Interviewer: The target is the Fe-S cluster assembly protein HesB from a Streptosporangiales bacterium: MLALTDNAVSVIRQLASTTETPETTGVRIATSDEETLSLALAPEATDGDQVVENQGARVYLAGDAATLLNDRTLDAAVEEDGSVQFFVAPDAPETPQEG

The starting design is a 94-residue minibinder: SRLSDRQYDRLARDLVDAMDRYPDGEIDRVLDDFVESFGDAMGMNRVARRVVRRYLEYWREALLLLVRRGRLRRARRMVRRFMEAFRRPIIVNN

In silico complex, binder last:
């Protein structure tokens, strides 16, 4: 299952909170091509989507995206100009043993 | 259209070799230089580079342990996996 950082939760909630969107609004992630994922607002899940919910943030994963993002973490950052970027986070390494 | 295997291997080698060469007190500069080189190669903007640097910090201790134990090939593989996480961009559509 895809995990969300606190930054990702916050950004997704902000994107989904426009005055014209249904309460089920989240972001939908799908493959765009072999190397690229696309992310867009979606008012609801499409049939067959995997649904990930955390703290009021909703993520809808198209079939291929769900496979690629399984056990991964989605992060986000906001630029000063208000633009948003999303990232697939690298896995954390094991904590080194001091002994 | 992205970095080749050779480019990834070169970036990983350069980081690990620098970490091996410099003492712990100089490692911040080594990581910063790597992020600039990786960011340049990937065409990253300022925010993306900040994100990369933040995640690289979580990896610092594990990488240094491998490097200080002489496990340089394993450290290079770890750096390669780190970089590959950023290989697949997420394009936000309006």
């Amino acid at each position: 299952m895809l995990a969300l950082t606190d930054n990702a939760v916050s950004v997704i909630r902000q994107l989904a909170s426009t005055t014209e969107t249904p309460e089920t609004t989240g972001v939908r992630i799908a493959t765009s091509d072999e190397e690229t994922l696309s992310l867009a607002l979606a008012p609801e899940a499409t049939d067959g989507d995997q649904v990930v919910e955390n703290q009021g943030a909703r993520v809808y994963l198209a079939g291929d995206a769900a496979t690629l993002l399984n056990d991964r973490t989605l992060d986000a950052a906001v630029e000063e100009d208000g633009s948003v970027q999303f990232f697939v986070a690298p896995d954390a390494p094991e904590t080194p043993q001091e002994g | 259209s992205r970095l080749s295997d050779r480019q990834y291997d070169r970036l990983a080698r350069d980081l690990v070799d620098a970490m091996d060469r410099y003492p712990d007190g100089e490692i911040d500069r080594v990581l910063d230089d790597f992020v600039e080189s990786f960011g340049d190669a990937m065409g990253m903007n300022r925010v993306a580079r900040r994100v990369v640097r933040r995640y690289l910090e979580y990896w610092r201790e594990a990488l240094l342990l491998l490097v200080r134990r002489g496990r340089l090939r394993r450290a290079r593989r770890m750096v390669r996996r780190f970089m590959e996480a950023f290989r697949r961009p997420i394009i936000v559509n309006n």

How does it sit?

Designer: Binder residues 89 to 93 pair backbone to backbone with the target strand carrying Leu37 and Leu39. The binder's third helix lies across target Phe87 and Asp75, and joins the fourth around target Pro90. None of these binders has been made or assayed; structures and outcomes alike are computed.

Interviewer: Binder Ala85, in the fourth helix, rests on target Pro90. Say whether Ala85Lys raises predicted binding.

Designer: It doesn't; it lowers it sharply. No reliable bound arrangement emerges, perhaps because lysine lacks room. The starting design remains our reference, the best so far and the basis for the next replacement.

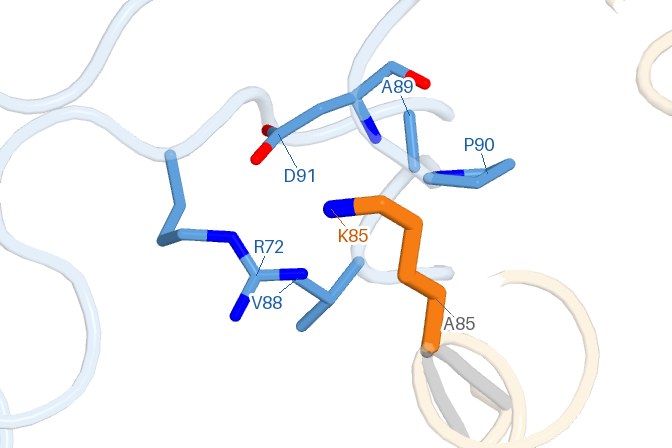
Ala85Lys overlaid on the earlier pose near target Arg72 and Pro90, with the old side chain gray, the new orange and the target blue. Throughout, dashed lines are the polar contacts of just the one model drawn; only those that persist from model to model count as bonds in the text.

Interviewer: Binder Pro89, in the strand, shares a backbone hydrogen bond with target Leu37. Predict the consequence of Pro89Arg for engagement.

Designer: Probably stronger engagement, and this becomes the reference. Arginine keeps that bond and adds another to the backbone of target Glu35, against which binder Arg87 and Arg88 now settle. It supplies the amide hydrogen proline lacks and a positive charge near an acidic loop, a combination that may explain the gain.

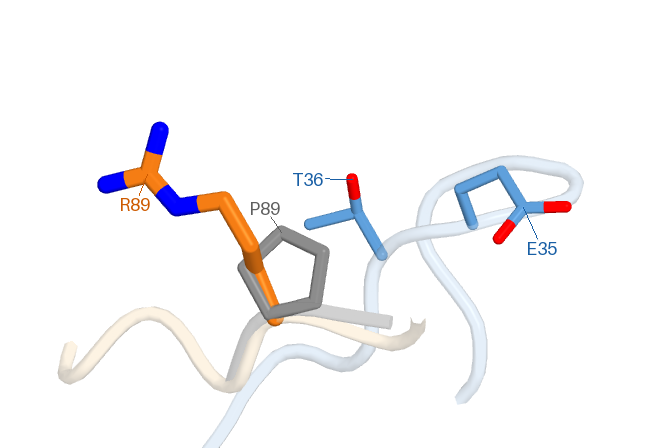
Pro89Arg with target Glu35 and Thr36.

Interviewer: Binder Arg54, in the third helix, forms a salt bridge with target Asp75. Is the Arg54Ile design tighter or looser than the reference?

Designer: Far looser, as modelled. Isoleucine finds no lasting partner, and binder Trp59 and Ala62 lose contact with target Pro90 and Pro93, respectively. The charge pair probably helps anchor this helix.

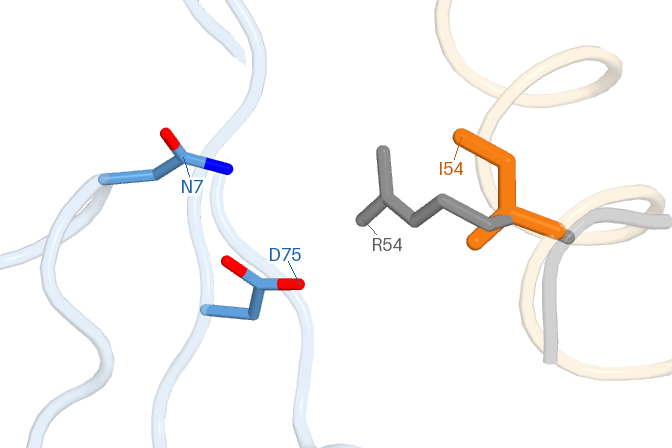
Arg54Ile with target Asn7 and Asp75.

Interviewer: Next door, binder Tyr55 hydrogen-bonds to target Asp75 and touches target Ala89 and Pro90. Would Tyr55Val bind better or worse?

Designer: Much worse than the reference, by prediction. Valine reaches only Pro90, and binder Trp59 loses its hydrogen bond to the backbone of target Asp91. A likely cause is that valine offers Asp75 no polar partner.

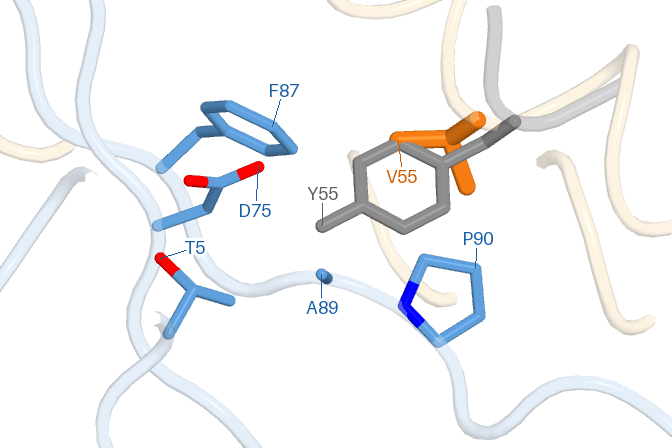
Tyr55Val with target Asp75, Ala89 and Pro90.

Interviewer: Binder Ala48, early in that helix, sits against target Phe87. Gain, loss or no change from Ala48Trp?

Designer: A predicted loss. Tryptophan lies against target Gln85 instead, and binder Asn45 loses its hydrogen bond to that glutamine. The ring seems too bulky for alanine's place.

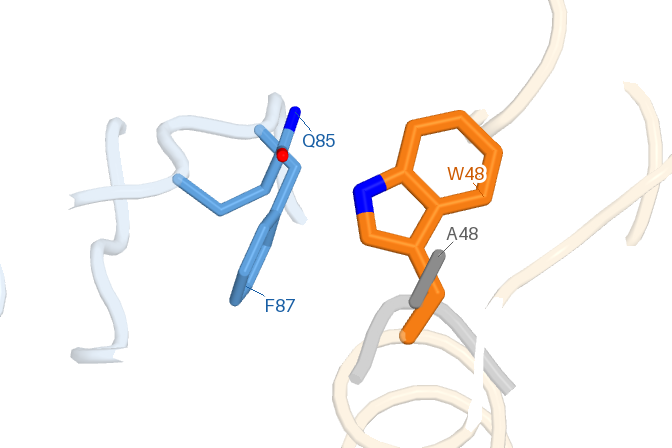
Ala48Trp with target Gln85 and Phe87.

Interviewer: In the strand, binder Ile90 nestles among target Leu37, Leu39, Phe86 and Phe87. Does Ile90Val raise binding?

Designer: It doesn't; computed binding is flat, so isoleucine stays. Valine gives up Phe87 but holds the other three, apparently enough of this hydrophobic patch.

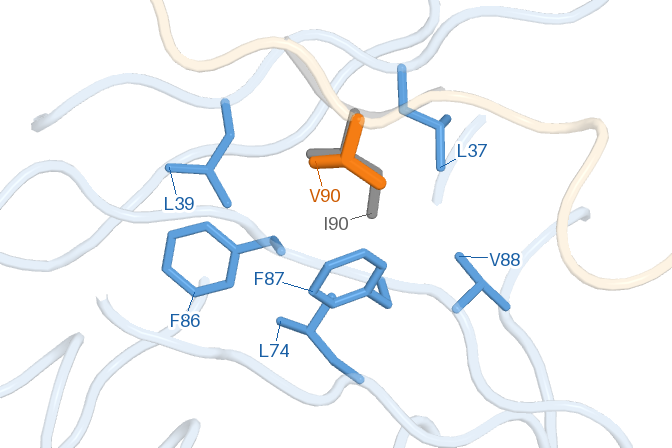
Ile90Val with target Leu37, Leu39, Phe86 and Phe87.

Interviewer: Binder Asn45, in a loop, hydrogen-bonds to target Gln85. What do you predict for engagement with Asn45Val?

Designer: Probably no change. Valine leans on Gln85 without the hydrogen bond, suggesting that this bond is dispensable. The reference stands.

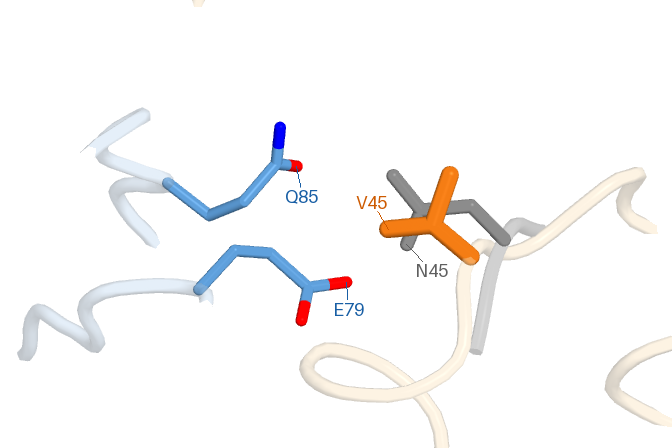
Asn45Val with target Glu79 and Gln85.

Interviewer: Back to binder Ala48, on target Phe87. Relative to the reference, is Ala48Lys tighter or looser?

Designer: Looser, in the prediction. Lysine still touches Phe87, but the binder loses its hydrogen bond to target Gln85 and contacts with target Pro90 and Pro93. As with tryptophan, extra size may disturb the helix's seating.

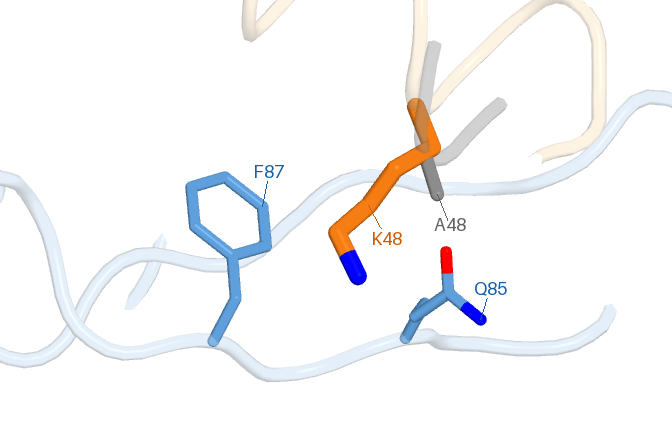
Ala48Lys with target Gln85 and Phe87.

Interviewer: The binder's own Phe86, in the fourth helix, presses on target Pro90. Would Phe86Tyr bind better or worse?

Designer: It is expected to bind far worse. Tyrosine still meets Pro90, while binder Ala62 leaves target Pro93, which hardly explains so large a drop. The added hydroxyl may be costly in nonpolar surroundings.

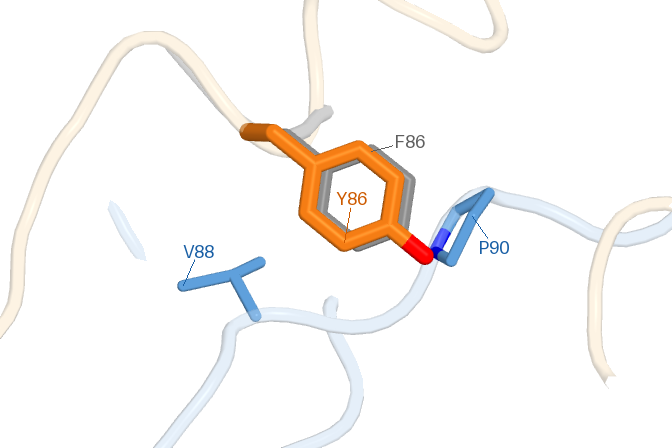
Phe86Tyr with target Val88 and Pro90.

Interviewer: Binder Arg88, in the loop before the strand, touches target Glu35 and Leu68. Gain, loss or no change from Arg88Leu?

Designer: No predicted change, so arginine stays. Leucine keeps Glu35 and trades Leu68 for target Val88. Charge seems unnecessary here.

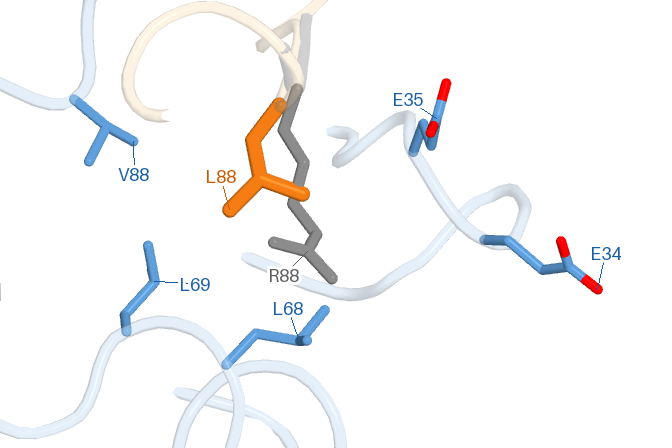
Arg88Leu with target Glu35, Leu68 and Val88.

Interviewer: Binder Leu65, late in the third helix, has no consistent target contact in the reference. Say whether Leu65Phe raises binding.

Designer: It doesn't; modelled binding is level, and leucine stays. The ring reaches target Pro96, but that peripheral contact apparently adds little.

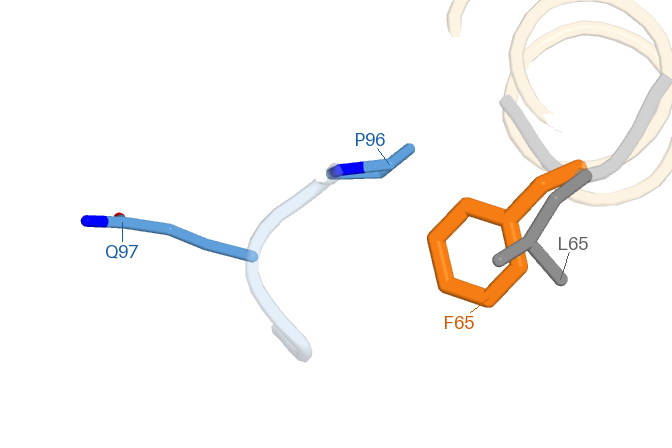
Leu65Phe with target Pro96 and Gln97.

Interviewer: Binder Arg81, in the fourth helix, forms a salt bridge with target Glu94. Predict the consequence of Arg81Lys.

Designer: Probably no change in engagement, so it isn't kept. Lysine only grazes Glu94, suggesting that this bridge matters less than the one to target Asp75.

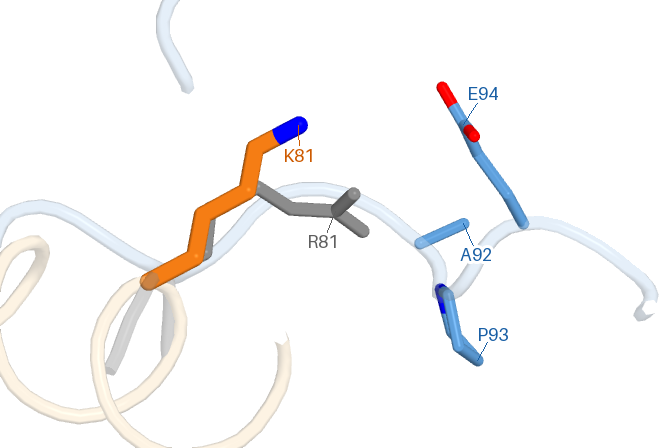
Arg81Lys with target Pro93 and Glu94.

Interviewer: Binder Val51, in the third helix, rests on target Phe87. Is Val51Leu tighter or looser than the reference?

Designer: Far looser, as computed. Leucine keeps Phe87, but binder Ala48 loses it. At target Asp75, binder Arg54 loses its salt bridge and binder Tyr55 its packing. One extra carbon and different branching may wedge the helix away, and new salt bridges elsewhere don't compensate.

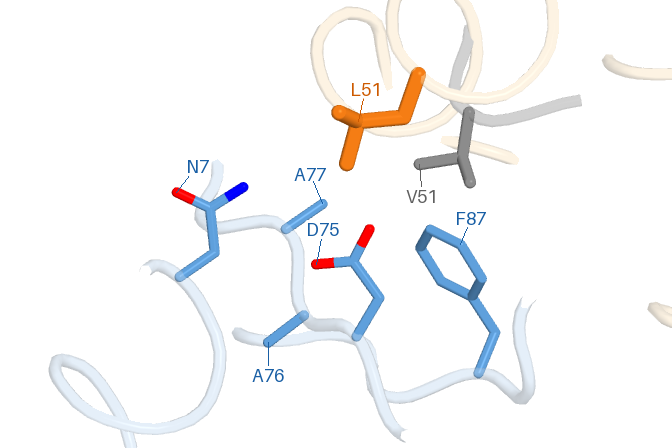
Val51Leu with target Asp75 and Phe87.

Interviewer: Just past the strand, binder Asn93 shares a backbone hydrogen bond with target Leu39. Would Asn93Ala bind better or worse?

Designer: Neither; the prediction is about the same, and asparagine stays. Alanine makes the same backbone bond, which presumably needs little from the side chain.

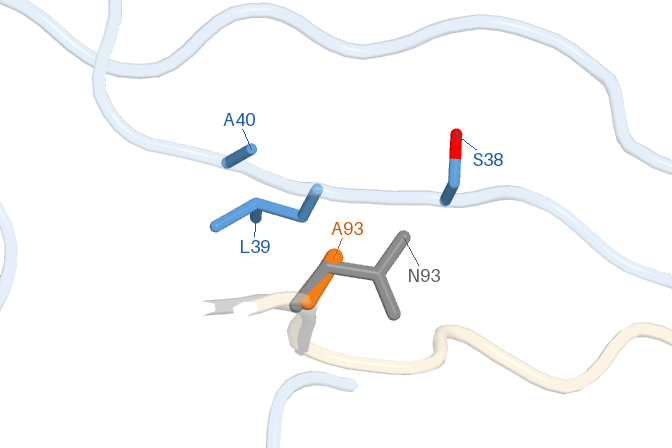
Asn93Ala with target Ser38, Leu39 and Ala40.

Interviewer: Return to binder Arg54 and its bridge to target Asp75. Gain, loss or no change from Arg54Thr?

Designer: A predicted loss, though milder than with isoleucine. Threonine makes no stable target contact either. Polarity apparently cannot substitute for arginine's reach and charge.

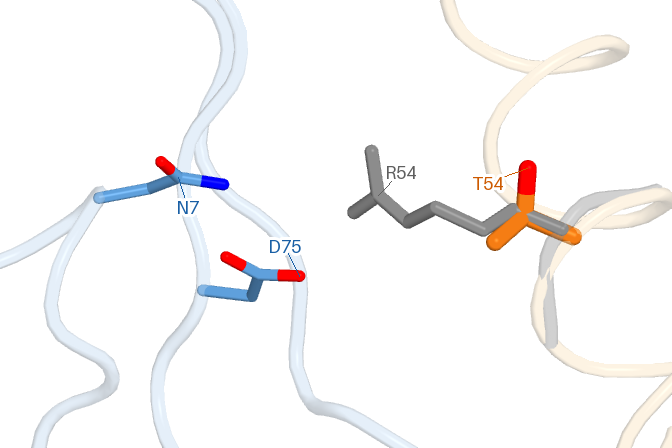
Arg54Thr with target Asn7 and Asp75.

Interviewer: Take binder Phe86 again, against target Pro90. Does Phe86Asn raise binding?

Designer: It doesn't; it lowers predicted binding. Asparagine scarcely reaches Pro90, and is probably too small and polar to stand in for the ring.

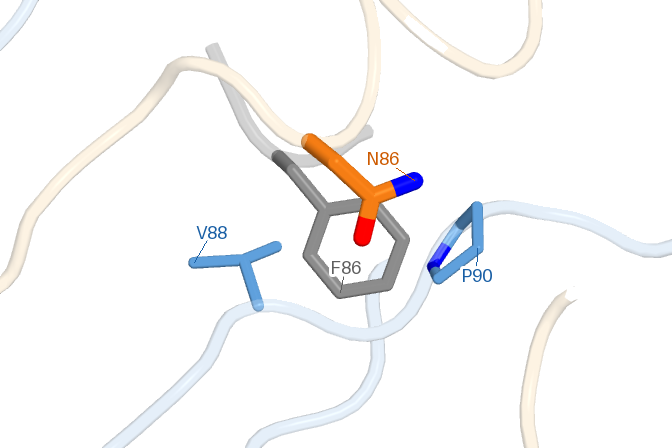
Phe86Asn with target Val88 and Pro90.

Interviewer: Binder Tyr55 has its hydrogen bond to target Asp75 and lies against target Ala89 and Pro90. Predict the consequence of Tyr55His.

Designer: Probably stronger engagement, and it joins Pro89Arg in the reference. Histidine keeps the Asp75 bond and the Ala89 contact, but leaves Pro90. Binder Arg2 gains a salt bridge with target Glu35, and binder Val47 reaches target Phe87, though some other contacts go. A smaller ring may fit better while preserving the polar link that valine lacks.

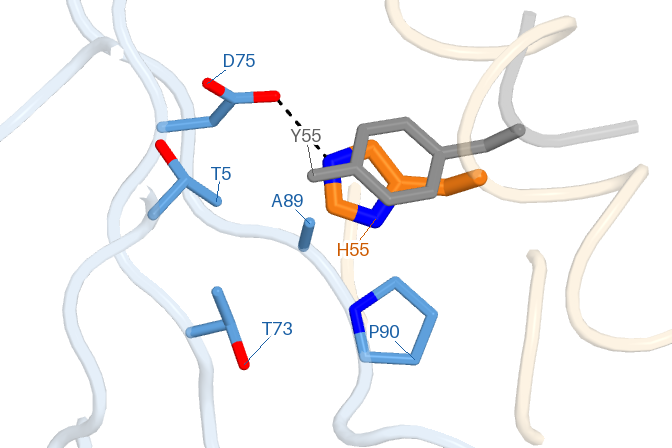
Tyr55His with target Asp75, Ala89 and Pro90.

Interviewer: Binder Phe86 now touches target Ala89 and Pro90. Relative to this reference, is Phe86Val tighter or looser?

Designer: Looser, as modelled. Valine retains Ala89 but misses Pro90, so hydrophobic character without the ring's reach seems insufficient.

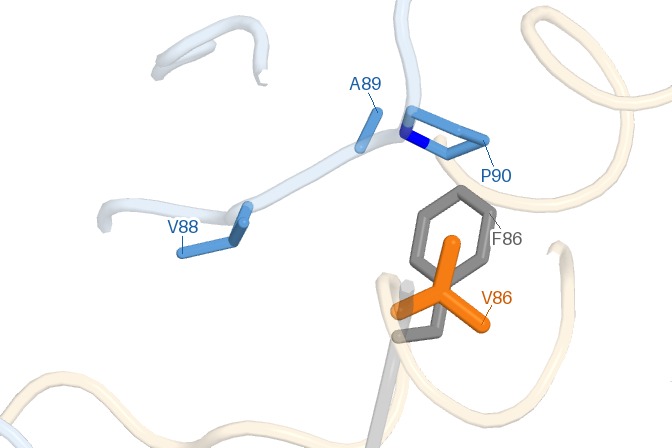
Phe86Val with target Ala89 and Pro90.

Interviewer: Binder Arg89 pairs through its backbone with target Glu35 and Leu37. Would Arg89Phe bind better or worse?

Designer: Far worse than the reference, by prediction. The binder has no dependable placement, so contacts cannot explain why. Phenylalanine also has an amide hydrogen, which suggests that arginine's benefit goes beyond removing proline.

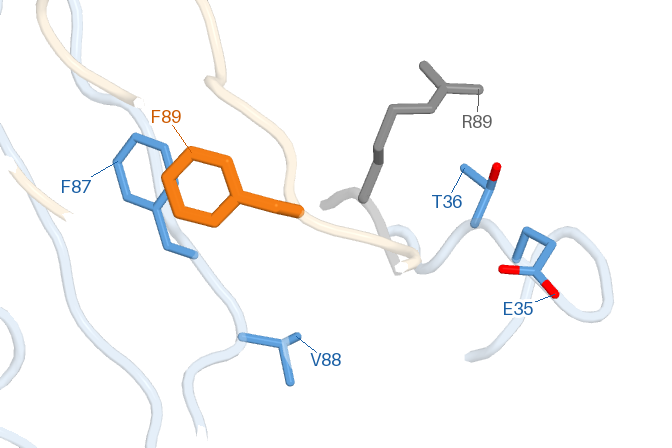
Arg89Phe overlaid on the earlier pose, with target Glu35, Thr36, Phe87 and Val88.

Interviewer: Which design comes out best overall?

Designer: The one carrying Pro89Arg and Tyr55His, predicted to bind far better than the start, with a confidently modelled interface: SRLSDRQYDRLARDLVDAMDRYPDGEIDRVLDDFVESFGDAMGMNRVARRVVRRHLEYWREALLLLVRRGRLRRARRMVRRFMEAFRRRIIVNN

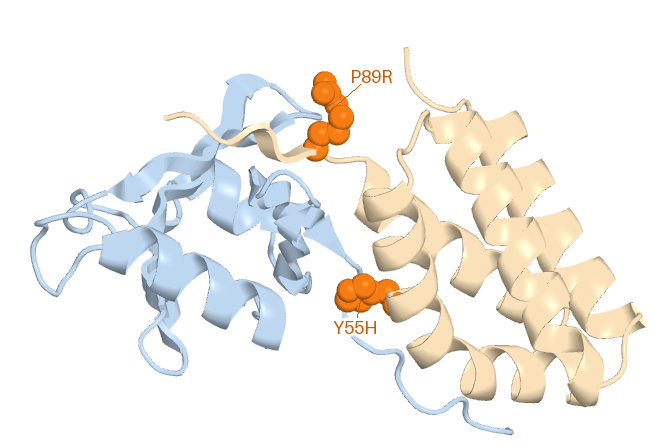
The final complex, with the target pale blue, the binder pale orange, and the Pro89Arg and Tyr55His side chains as orange spheres.

Interviewer: What does this target want from a binder?

Designer: The predictions favor a strand paired with the backbone of target Glu35, Leu37 and Leu39, with arginine at binder position 89 and isoleucine or valine at 90. Target Asp75 is best served by a long positive side chain at binder 54 and a compact hydrogen-bonding ring at 55. Target Phe87 suits the binder's small Ala48 and Val51, while target Pro90 suits binder Ala85 and the plain aromatic ring of binder Phe86.

On the binder, they argue against added bulk at 48, 51 or 85, losing the polar links from 54 and 55, replacing Phe86 even with tyrosine, and phenylalanine at 89. Positions 45, 65, 81, 88 and 93 tolerate the replacements tried, with no predicted benefit.